Target, a DUF424 family protein from Candidatus Sysuiplasma superficiale: MFAIKIHRMPRETILAVCDSEILGMKFMDGEKRIEVYRSFYGDREIGEDELGQYMSEATIVNIVGHRSVAKAIELGYVDPERVLVIGKTVHAQFAILLK

Starting antibody Fv: VH: QVQLVQSGAEVKKPGASVKVSCKASGYTFLHSAIHWVRQAPGQGLEWMGTIYPFTGKTNYAQKFQGRVSMTRDTSTSTVYMELSSLRYEDTAVYYCARQEIYINEDSGRIFVIILAYWGQGTLVTVSS VL: QSVLTQPASVSGSPGQSITISCTGTSSDVGGYNGVSWYQQHPGKAPKLMIYEVSKRASGVSSRFSGSKSGNTASLTISGLQAEDEADYYCFSRAGSGIYVFGGGTKLTVL

Co-folded model of the target and the binder:
Amino acid sequence: MFAIKIHRMPRETILAVCDSEILGMKFMDGEKRIEVYRSFYGDREIGEDELGQYMSEATIVNIVGHRSVAKAIELGYVDPERVLVIGKTVHAQFAILLK
Amino acid sequence: QVQLVQSGAEVKKPGASVKVSCKASGYTFLHSAIHWVRQAPGQGLEWMGTIYPFTGKTNYAQKFQGRVSMTRDTSTSTVYMELSSLRYEDTAVYYCARQEIYINEDSGRIFVIILAYWGQGTLVTVSS
Amino acid sequence: QSVLTQPASVSGSPGQSITISCTGTSSDVGGYNGVSWYQQHPGKAPKLMIYEVSKRASGVSSRFSGSKSGNTASLTISGLQAEDEADYYCFSRAGSGIYVFGGGTKLTVL
């Protein structure tokens, strides 16, 4: 299961995605840190089969967690060499070109 | 169980095109990239390119840029590799292969096994 | 474009150990990306033996091991057996979304 939240703005649709099991957690690696805020990632849970469609409909996707980032790699959105490792988790963000 | 079943052998004339199919089963088709690799008789393996079925995105080796086209049909879980302007040196066995995700527990990095599962191969012969 | 250099052939007797080298650059073999090794018997599709330099694929004998030093990866086969006679290819990332095979090494078991 994946936790998501859609942030709709006049010119952007931001999809925040994380692995459900890390929602609300904090990760640190030296000066690097990330907090998986429920307010940013935690609107609802979805299954694996839905994630690609949500990503394709966003203009920006912000992803935390090994399962979520791995899915974005598998779909062709993320280069694994561009993934940021922060302690025990991973983070990626990318833009999708829309009309 | 992951299976990649390719179309049968083909004989083509120089200047023609060939389209090889690779039907996937045993996994979620949209969730893995498919790569194409060829091998001329008595020669080594040569990576040709990649297709990501969900997005349709492709990457091609420079050698094949402009002659190769990789496509997919999501309704049949099938990818295609089309090679145009065939030459005698394009005589080869053409393989499709599925990539697989791997998470290294020690480093926390995500790696991809590019050619994890292979199709049986398709012989394409270019002959006058 | 990246070139991965392998010896054209190596040979060994049953029970011996042999090593096949794959030399590239710091941007492919020497980078943090894994080098993979493939075995191919005549008339068959290649089989994944080793990934990420040293990890054995499922069902691969512990007689196969991989390592790396600098820009050279090595596949070592211990306790050489007749069925190990095959072609062996190293494989690495050569750029963003671009990959390359080594030229291949024919292993003969004498």
């Amino acid at each position: 299961m994946f936790a998501i939240k859609i942030h709709r703005m006049p010119r952007e649709t931001i999809l925040a995605v994380c692995d459900s099991e890390i929602l609300g957690m904090k990760f640190m690696d030296g000066e690097k840190r990330i907090e998986v805020y429920r307010s940013f990632y935690g609107d609802r849970e979805i299954g694996e089969d839905e994630l690609g469609q949500y990503m394709s409909e966003a203009t920006i996707v912000n992803i935390v967690g090994h399962r979520s980032v791995a899915k974005a790699i598998e779909l062709g959105y993320v280069d694994p060499e561009r993934v940021l490792v922060i302690g025990k988790t991973v983070h990626a963000q990318f833009a999708i070109l829309l009309k | 169980q992951v299976q990649l079943v390719q179309s049968g052998a083909e004989v083509k004339k120089p200047g023609a095109s060939v389209k090889v199919s690779c039907k996937a089963s045993g996994y979620t088709f949209l969730h893995s990239a498919i790569h194409w690799v060829r091998q001329a008789p008595g020669q080594g393996l040569e990576w040709m390119g990649t297709i990501y079925p969900f997005t349709g995105k492709t990457n091609y080796a420079q050698k094949f840029q402009g002659r190769v086209s990789m496509t997919r049909d999501t309704s049949t879980s099938t990818v295609y590799m089309e090679l145009s302007s065939l030459r005698y040196e394009d005589t080869a066995v053409y393989y499709c292969a599925r990539q697989e995700i791997y998470i290294n527990e020690d480093s926390g990095r995500i790696f991809v096994i590019i050619l994890a599962y292979w199709g049986q191969g398709t012989l394409v012969t270019v002959s006058s | 474009q990246s070139v991965l250099t392998q010896p054209a052939s190596v040979s060994g007797s049953p029970g011996q150990s042999i090593t096949i080298s794959c030399t590239g650059t710091s941007s492919d073999v020497g980078g943090y990306n894994g080098v993979s090794w493939y075995q191919q018997h005549p008339g068959k599709a290649p089989k994944l033996m080793i990934y990420e330099v040293s990890k054995r694929a499922s069902g691969v004998s512990s007689r196969f091991s991989g390592s790396k030093s600098g820009n050279t990866a090595s596949l070592t086969i211990s306790g050489l057996q007749a069925e190990d006679e095959a072609d062996y290819y190293c494989f690495s990332r050569a750029g963003s979304g671009i990959y390359v095979f080594g030229g291949g090494t024919k292993l003969t078991v004498l």

The site combined a helical face, including His66, Ile73 and Leu75, with a loop carrying Gly76, Tyr77, Asp79 and Glu81. The heavy chain covered the helices and part of the loop, while the light chain met the loop's acidic residues.

Binder residues carry H: or L: for the heavy or light chain, target residues have no prefix, and numbering is sequential along each chain. All structures and shifts in binding were computed, and none was checked by experiment.

## Trial 1

H:Tyr52Lys and H:Phe54Val replaced two rings resting on Leu75, and H:Gln99Leu replaced a residue without steady target contact. The predicted loss was large. No reliable pose emerged, perhaps because Leu75 had lost its aromatic cover.

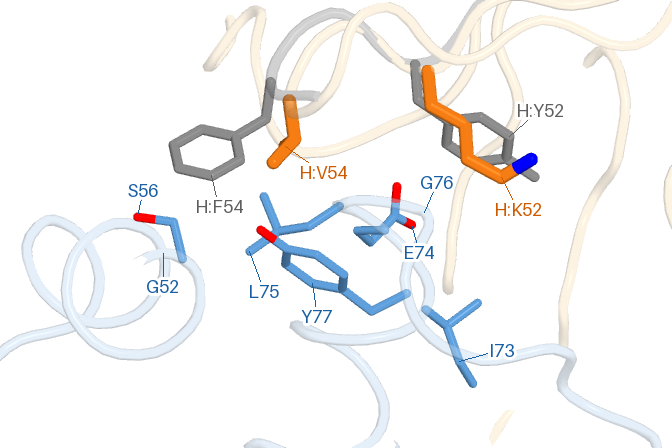
H:Tyr52Lys and H:Phe54Val overlaid on the earlier pose near Gly52, Leu75 and Gly76, with old side chains gray, new ones orange and target residues blue. Throughout, dashed lines are the polar contacts of just the one model drawn; the text goes by what most predictions agree on, which may be fewer bonds.

## Trial 2

H:Tyr52Arg changed the ring on Leu75 and Gly76, and H:Gly108Tyr a residue whose backbone hydrogen-bonded to His66. The modelled interface deteriorated sharply, and placement became uncertain. Either charge on a nonpolar patch or lost glycine flexibility could have been responsible.

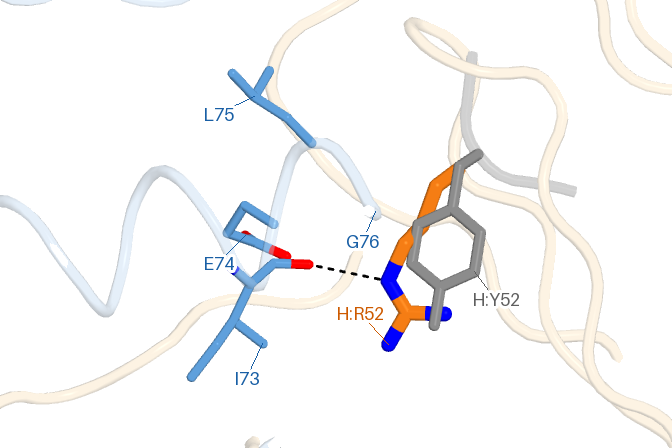
H:Tyr52Arg beside Leu75 and Gly76.

## Trial 3

L:Arg93Trp replaced the salt-bridge partner of Asp79 and Glu81, alongside H:Gln99Phe at a position lacking steady contact. A predicted loss followed. Tryptophan lay against Pro80 and Glu81, and phenylalanine against Glu74, but this packing apparently did not repay the lost charge pairing.

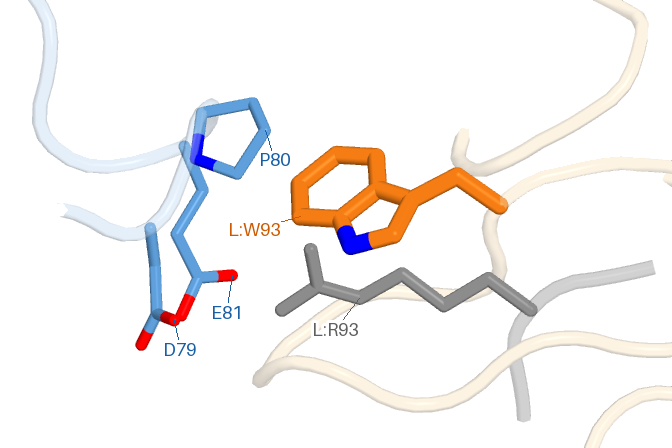
L:Arg93Trp with Asp79, Pro80 and Glu81.

## Trial 4

L:Arg93Phe removed the same salt-bridging arginine, while H:Glu100Pro altered a residue with no stable target partner. The result was a large predicted loss, with no dependable pose. Missing charge or a proline-distorted CDR-H3 may have contributed.

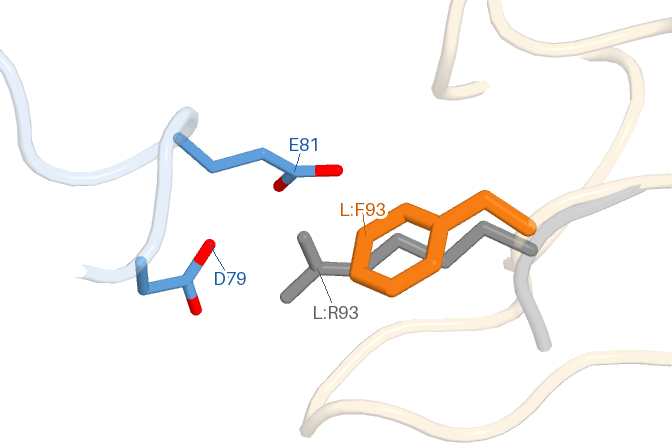
L:Arg93Phe overlaid on the earlier pose near Asp79 and Glu81.

## Trial 5

H:Ala33Gly trimmed a residue grazing Glu74, and H:Tyr52Phe removed the hydroxyl from the ring on Leu75 and Gly76. The modelled interface improved, and both changes entered the working design. Contacts stayed the same, suggesting that the hydroxyl was dispensable but leaving the gain unexplained.

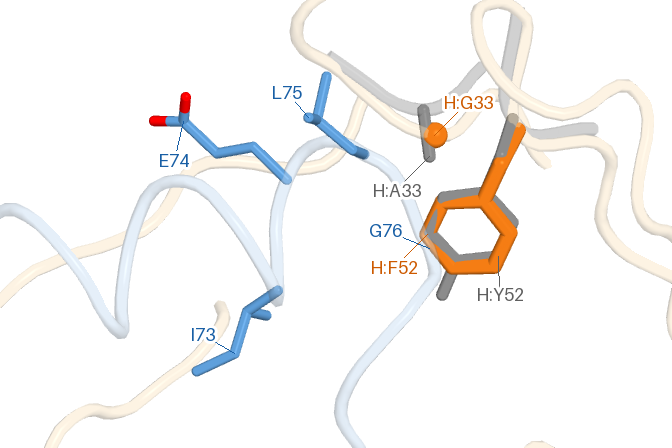
H:Tyr52Phe and H:Ala33Gly near Glu74, Leu75 and Gly76.

## Trial 6

H:Phe52His changed that ring again, together with H:Lys57His at a residue now just brushing Gly76. The modelled interface deteriorated greatly, leaving no trustworthy pose. Like lysine and arginine, histidine may have been too polar for H:52, although none was tested alone.

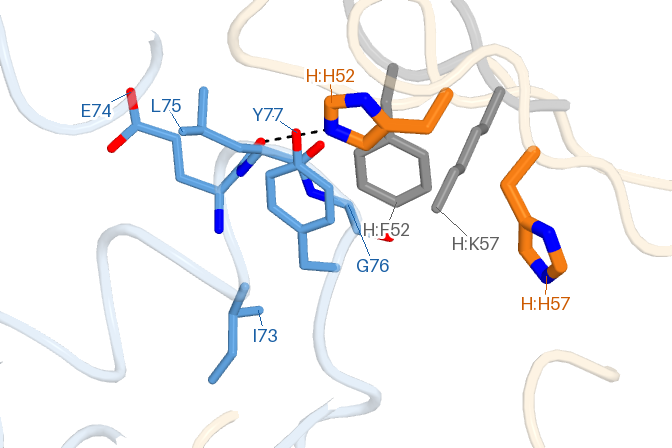
H:Phe52His and H:Lys57His near Leu75, Gly76 and Tyr77.

## Trial 7

H:Phe54Met replaced the ring against Gly52, Leu75 and Tyr77, H:Ile103Ser a side chain on His66, and L:Ser96Ala a hydrogen-bond partner of Asp79. Together they gave a large predicted loss. Methionine missed Tyr77, and the other two hardly reached their partners, so the cost was plausibly shared.

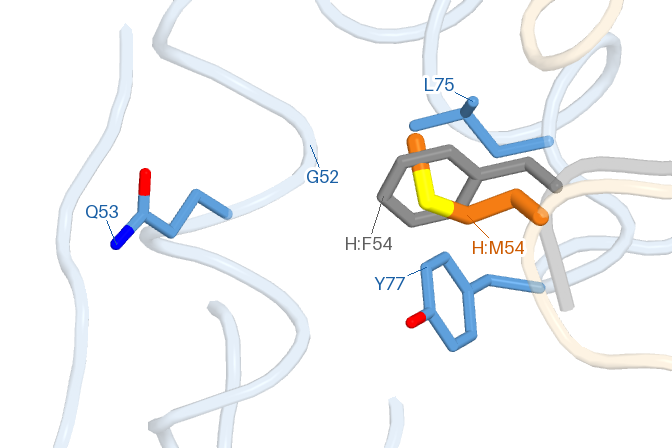
H:Phe54Met among Gly52, Leu75 and Tyr77.

## Trial 8

H:Thr55Trp changed a residue that touched Tyr77 and hydrogen-bonded to the Leu75 backbone. H:Ile110Ala shortened one lying against His66, Val69, Ala70 and Ile73. The predicted loss was large. Tryptophan kept the hydrogen bond and added Gly76, but alanine only grazed Ile73, making lost hydrophobic packing the likelier cause.

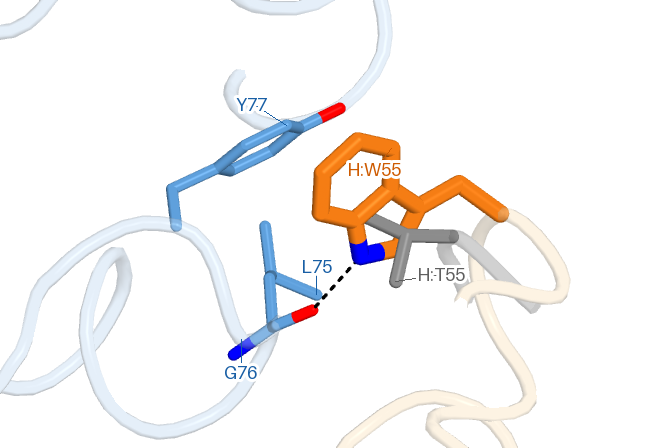
H:Thr55Trp beside Leu75, Gly76 and Tyr77.

## Trial 9

H:His31Ala removed a hydrogen-bond partner of Glu48 and Lys71, and L:Arg93Tyr the arginine paired with Asp79. The modelled interface deteriorated markedly. Alanine made only glancing contacts, while tyrosine offered Asp79 a hydrogen bond in place of a salt bridge. Weaker polar pairing probably mattered.

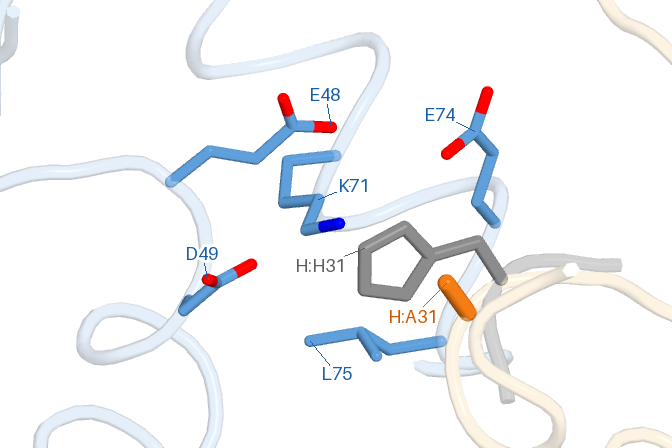
H:His31Ala near Glu48, Lys71 and Glu74.

## Trial 10

H:Lys57Asn changed the residue brushing Gly76, H:Ile110Pro the one on the patch around Val69, and L:Ser96Thr a hydrogen-bond partner of Asp79. A predicted gain brought all three into the working design.

Asparagine hydrogen-bonded to the Gly76 backbone, proline met His66 and Val85, and threonine scarcely reached Asp79. Elsewhere, H:Phe54 gained Ser56, H:Ile103 gained Ala70 and H:Glu105 gained His66, while H:Gly108 lost its bond to His66. Proline may have reshaped CDR-H3 in a way alanine could not, though its contribution was not isolated.

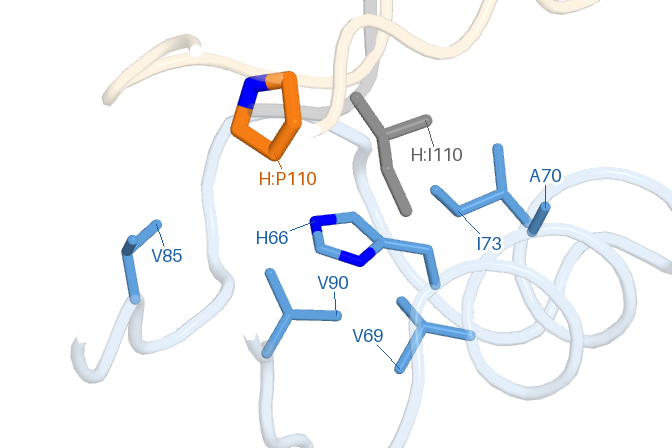
H:Ile110Pro with His66, Val69, Ile73 and Val85.

## Trial 11

H:Ile103Val shortened a side chain on His66 and Ala70, H:Glu105Pro changed another neighbour of His66, and L:Tyr32Thr removed a ring from Glu81. The modelled interface deteriorated. Both heavy-chain positions still touched His66, but valine missed Ala70 and threonine had no steady partner, suggesting insufficient reach.

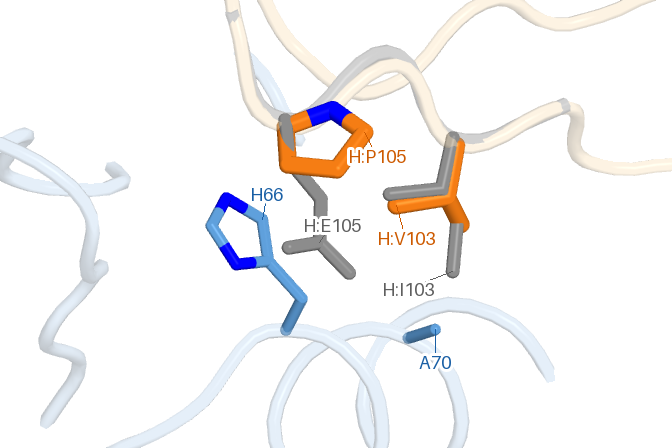
H:Ile103Val and H:Glu105Pro near His66 and Ala70.

## Trial 12

H:Phe54Asp replaced the ring spanning Gly52, Ser56, Leu75 and Tyr77. H:Arg109Ser and L:Tyr32Gly replaced, respectively, a salt-bridge partner and a packing partner of Glu81. A large predicted loss resulted, and the pose was unresolved. Burying a carboxylate and stripping partners from Glu81 were both plausible costs.

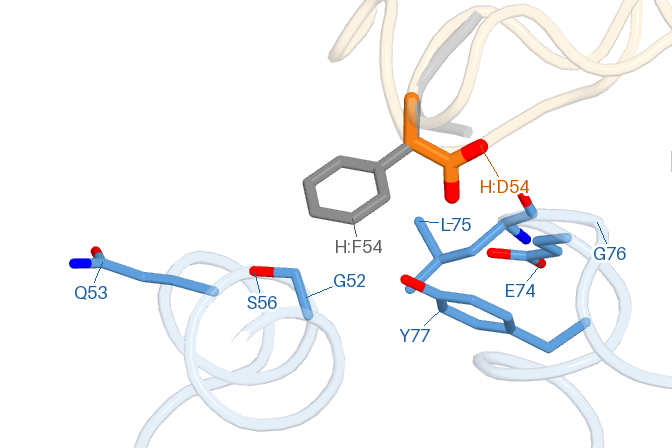
H:Phe54Asp overlaid on the earlier pose near Gly52, Ser56, Leu75 and Tyr77.

## Trial 13

H:Ile101Pro changed a residue against Ile73 and Glu74, and H:Arg109Glu reversed the charge paired with Glu81. The modelled interface deteriorated severely, and the binder could not be placed reliably. Glutamate may have repelled Glu81, and proline may have bent the loop unfavourably.

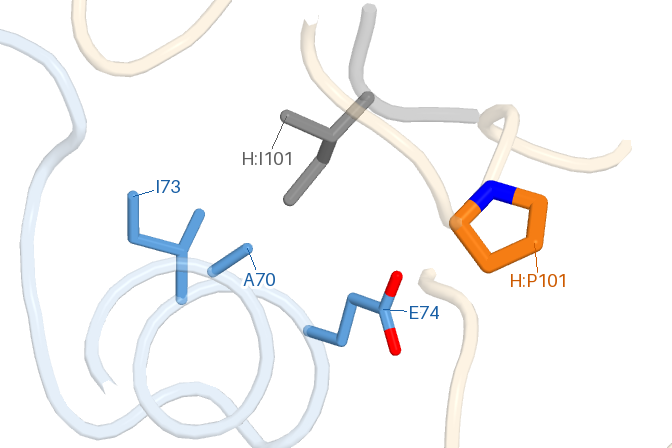
H:Ile101Pro overlaid on the earlier pose near Ala70, Ile73 and Glu74.

## Trial 14

H:Ile101Leu altered the side chain on Ile73 and Glu74, H:Asp106Phe the salt-bridge partner of Lys88, and L:Tyr32Phe the ring on Glu81. The predicted loss was large. Leucine met Ala70 and Ile73, and neither phenylalanine held a steady contact. The pose shifted and the hydrogen bonds to the Leu75 and Gly76 backbone disappeared, probably compounding the lost salt bridge.

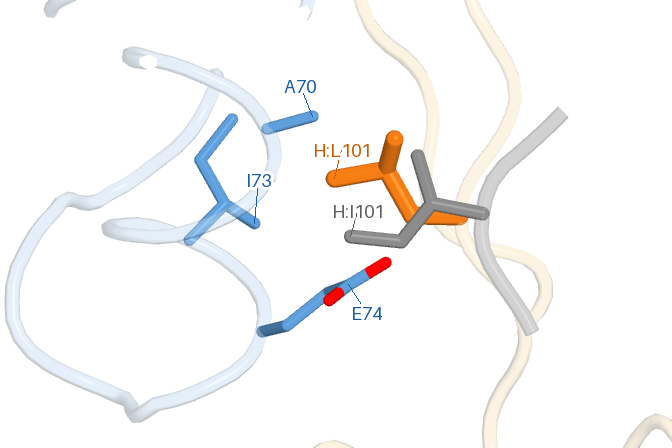
H:Ile101Leu beside Ala70, Ile73 and Glu74.

## Trial 15

H:Phe111Ile replaced a ring nestled among His66, Val69, Ala70, Ile73, Pro80, Val83 and Val90, while L:Thr96Tyr enlarged a residue skimming Asp79. The modelled interface deteriorated greatly. Tyrosine rested on Asp79, but isoleucine made no lasting contact, and the bonds to the Leu75 and Gly76 backbone were lost. The pocket seemed to need a ring's size and shape as well as hydrophobicity.

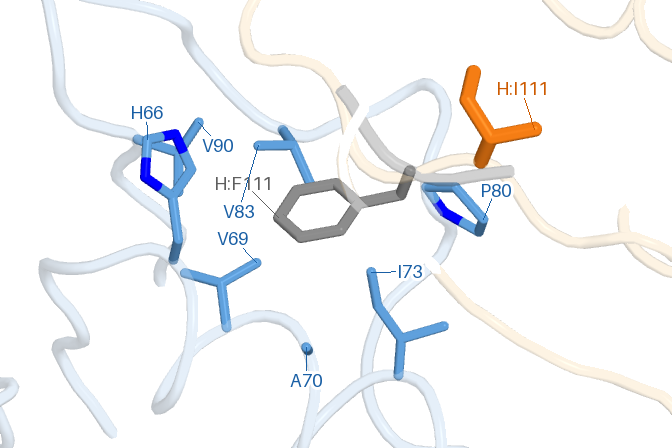
H:Phe111Ile with Val69, Ile73, Pro80, Val83 and Val90.

## Trial 16

H:His31Asp changed a residue then lying against Glu48 and Asp49, and H:Ser32Lys one that hardly reached Glu74. The pair gave a predicted gain and joined the working design. Aspartate formed a salt bridge with Lys71, and lysine formed one with Glu74, which also gained a hydrogen bond from H:Gln99. Matching neighbouring opposite charges on the helix was the likely benefit.

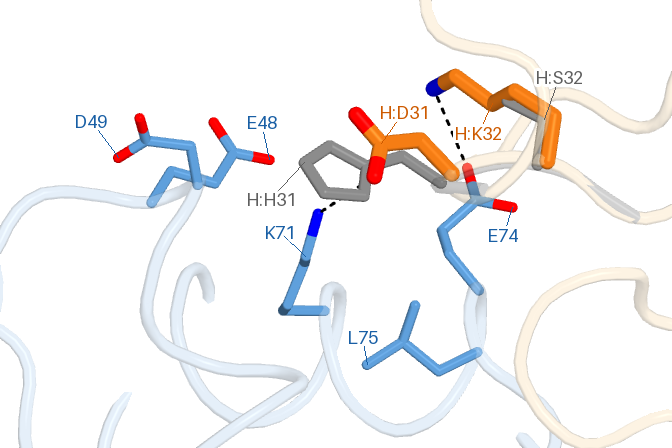
H:His31Asp and H:Ser32Lys near Glu48, Asp49, Lys71 and Glu74.

## Trial 17

H:Lys32Arg exchanged the new partner of Glu74, and L:Gly97Tyr changed a residue whose backbone hydrogen-bonded to Asp79. The outcome was a predicted loss. Arginine kept the salt bridge, and tyrosine packed against Val78 and Asp79 and bonded to their backbone. However, H:Gln99 lost Glu74 and L:Thr96 lost Asp79, which may have outweighed the additions.

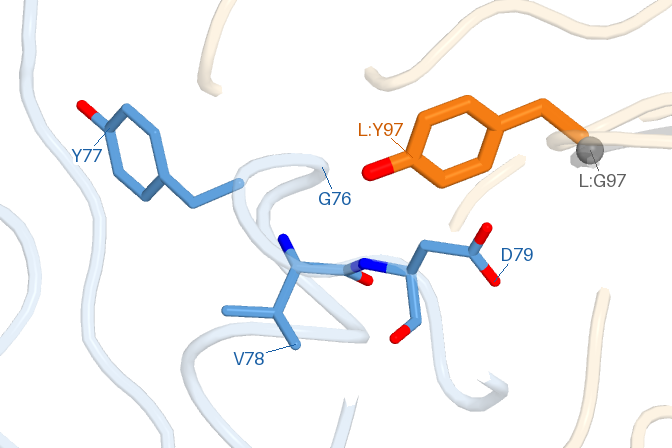
L:Gly97Tyr beside Val78 and Asp79.

## What the predictions favored

The best design came from trial 16: VH: QVQLVQSGAEVKKPGASVKVSCKASGYTFLDKGIHWVRQAPGQGLEWMGTIFPFTGNTNYAQKFQGRVSMTRDTSTSTVYMELSSLRYEDTAVYYCARQEIYINEDSGRPFVIILAYWGQGTLVTVSS VL: QSVLTQPASVSGSPGQSITISCTGTSSDVGGYNGVSWYQQHPGKAPKLMIYEVSKRASGVSSRFSGSKSGNTASLTISGLQAEDEADYYCFSRAGTGIYVFGGGTKLTVL

It carried H:His31Asp, H:Ser32Lys, H:Ala33Gly, H:Tyr52Phe, H:Lys57Asn, H:Ile110Pro and L:Ser96Thr. Its interface was confidently modelled, and its predicted gain over the start was large.

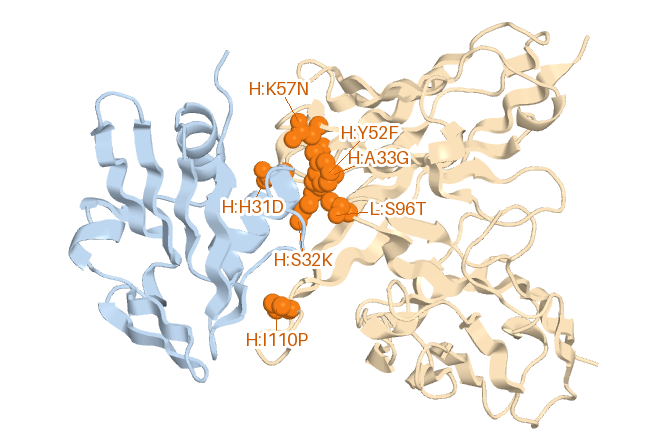
The final complex, with the target pale blue, the binder pale orange and side chains differing from the start as orange spheres.

Because changes always came in groups, preferences at single positions remained inferences. The predictions favored a nonpolar core: phenylalanines at H:52 and H:54 around Leu75, isoleucines at H:101 and H:103 along the helix, and H:Phe111 in the pocket, next to H:Pro110. The small polar side chains of H:Thr55 and H:Asn57 suited the exposed backbone of Leu75 and Gly76.

Around that core, they favored complementary charges: H:Asp31 with Lys71, H:Lys32 with Glu74, H:Asp106 with Lys88, H:Arg109 with Glu81 and L:Arg93 with Asp79, supported by L:Tyr32 against Glu81. They disfavored designs that put charged or strongly polar residues at H:52 or H:54, removed the ring at H:54 or H:111, shortened H:103, or traded salt bridges for aromatic bulk.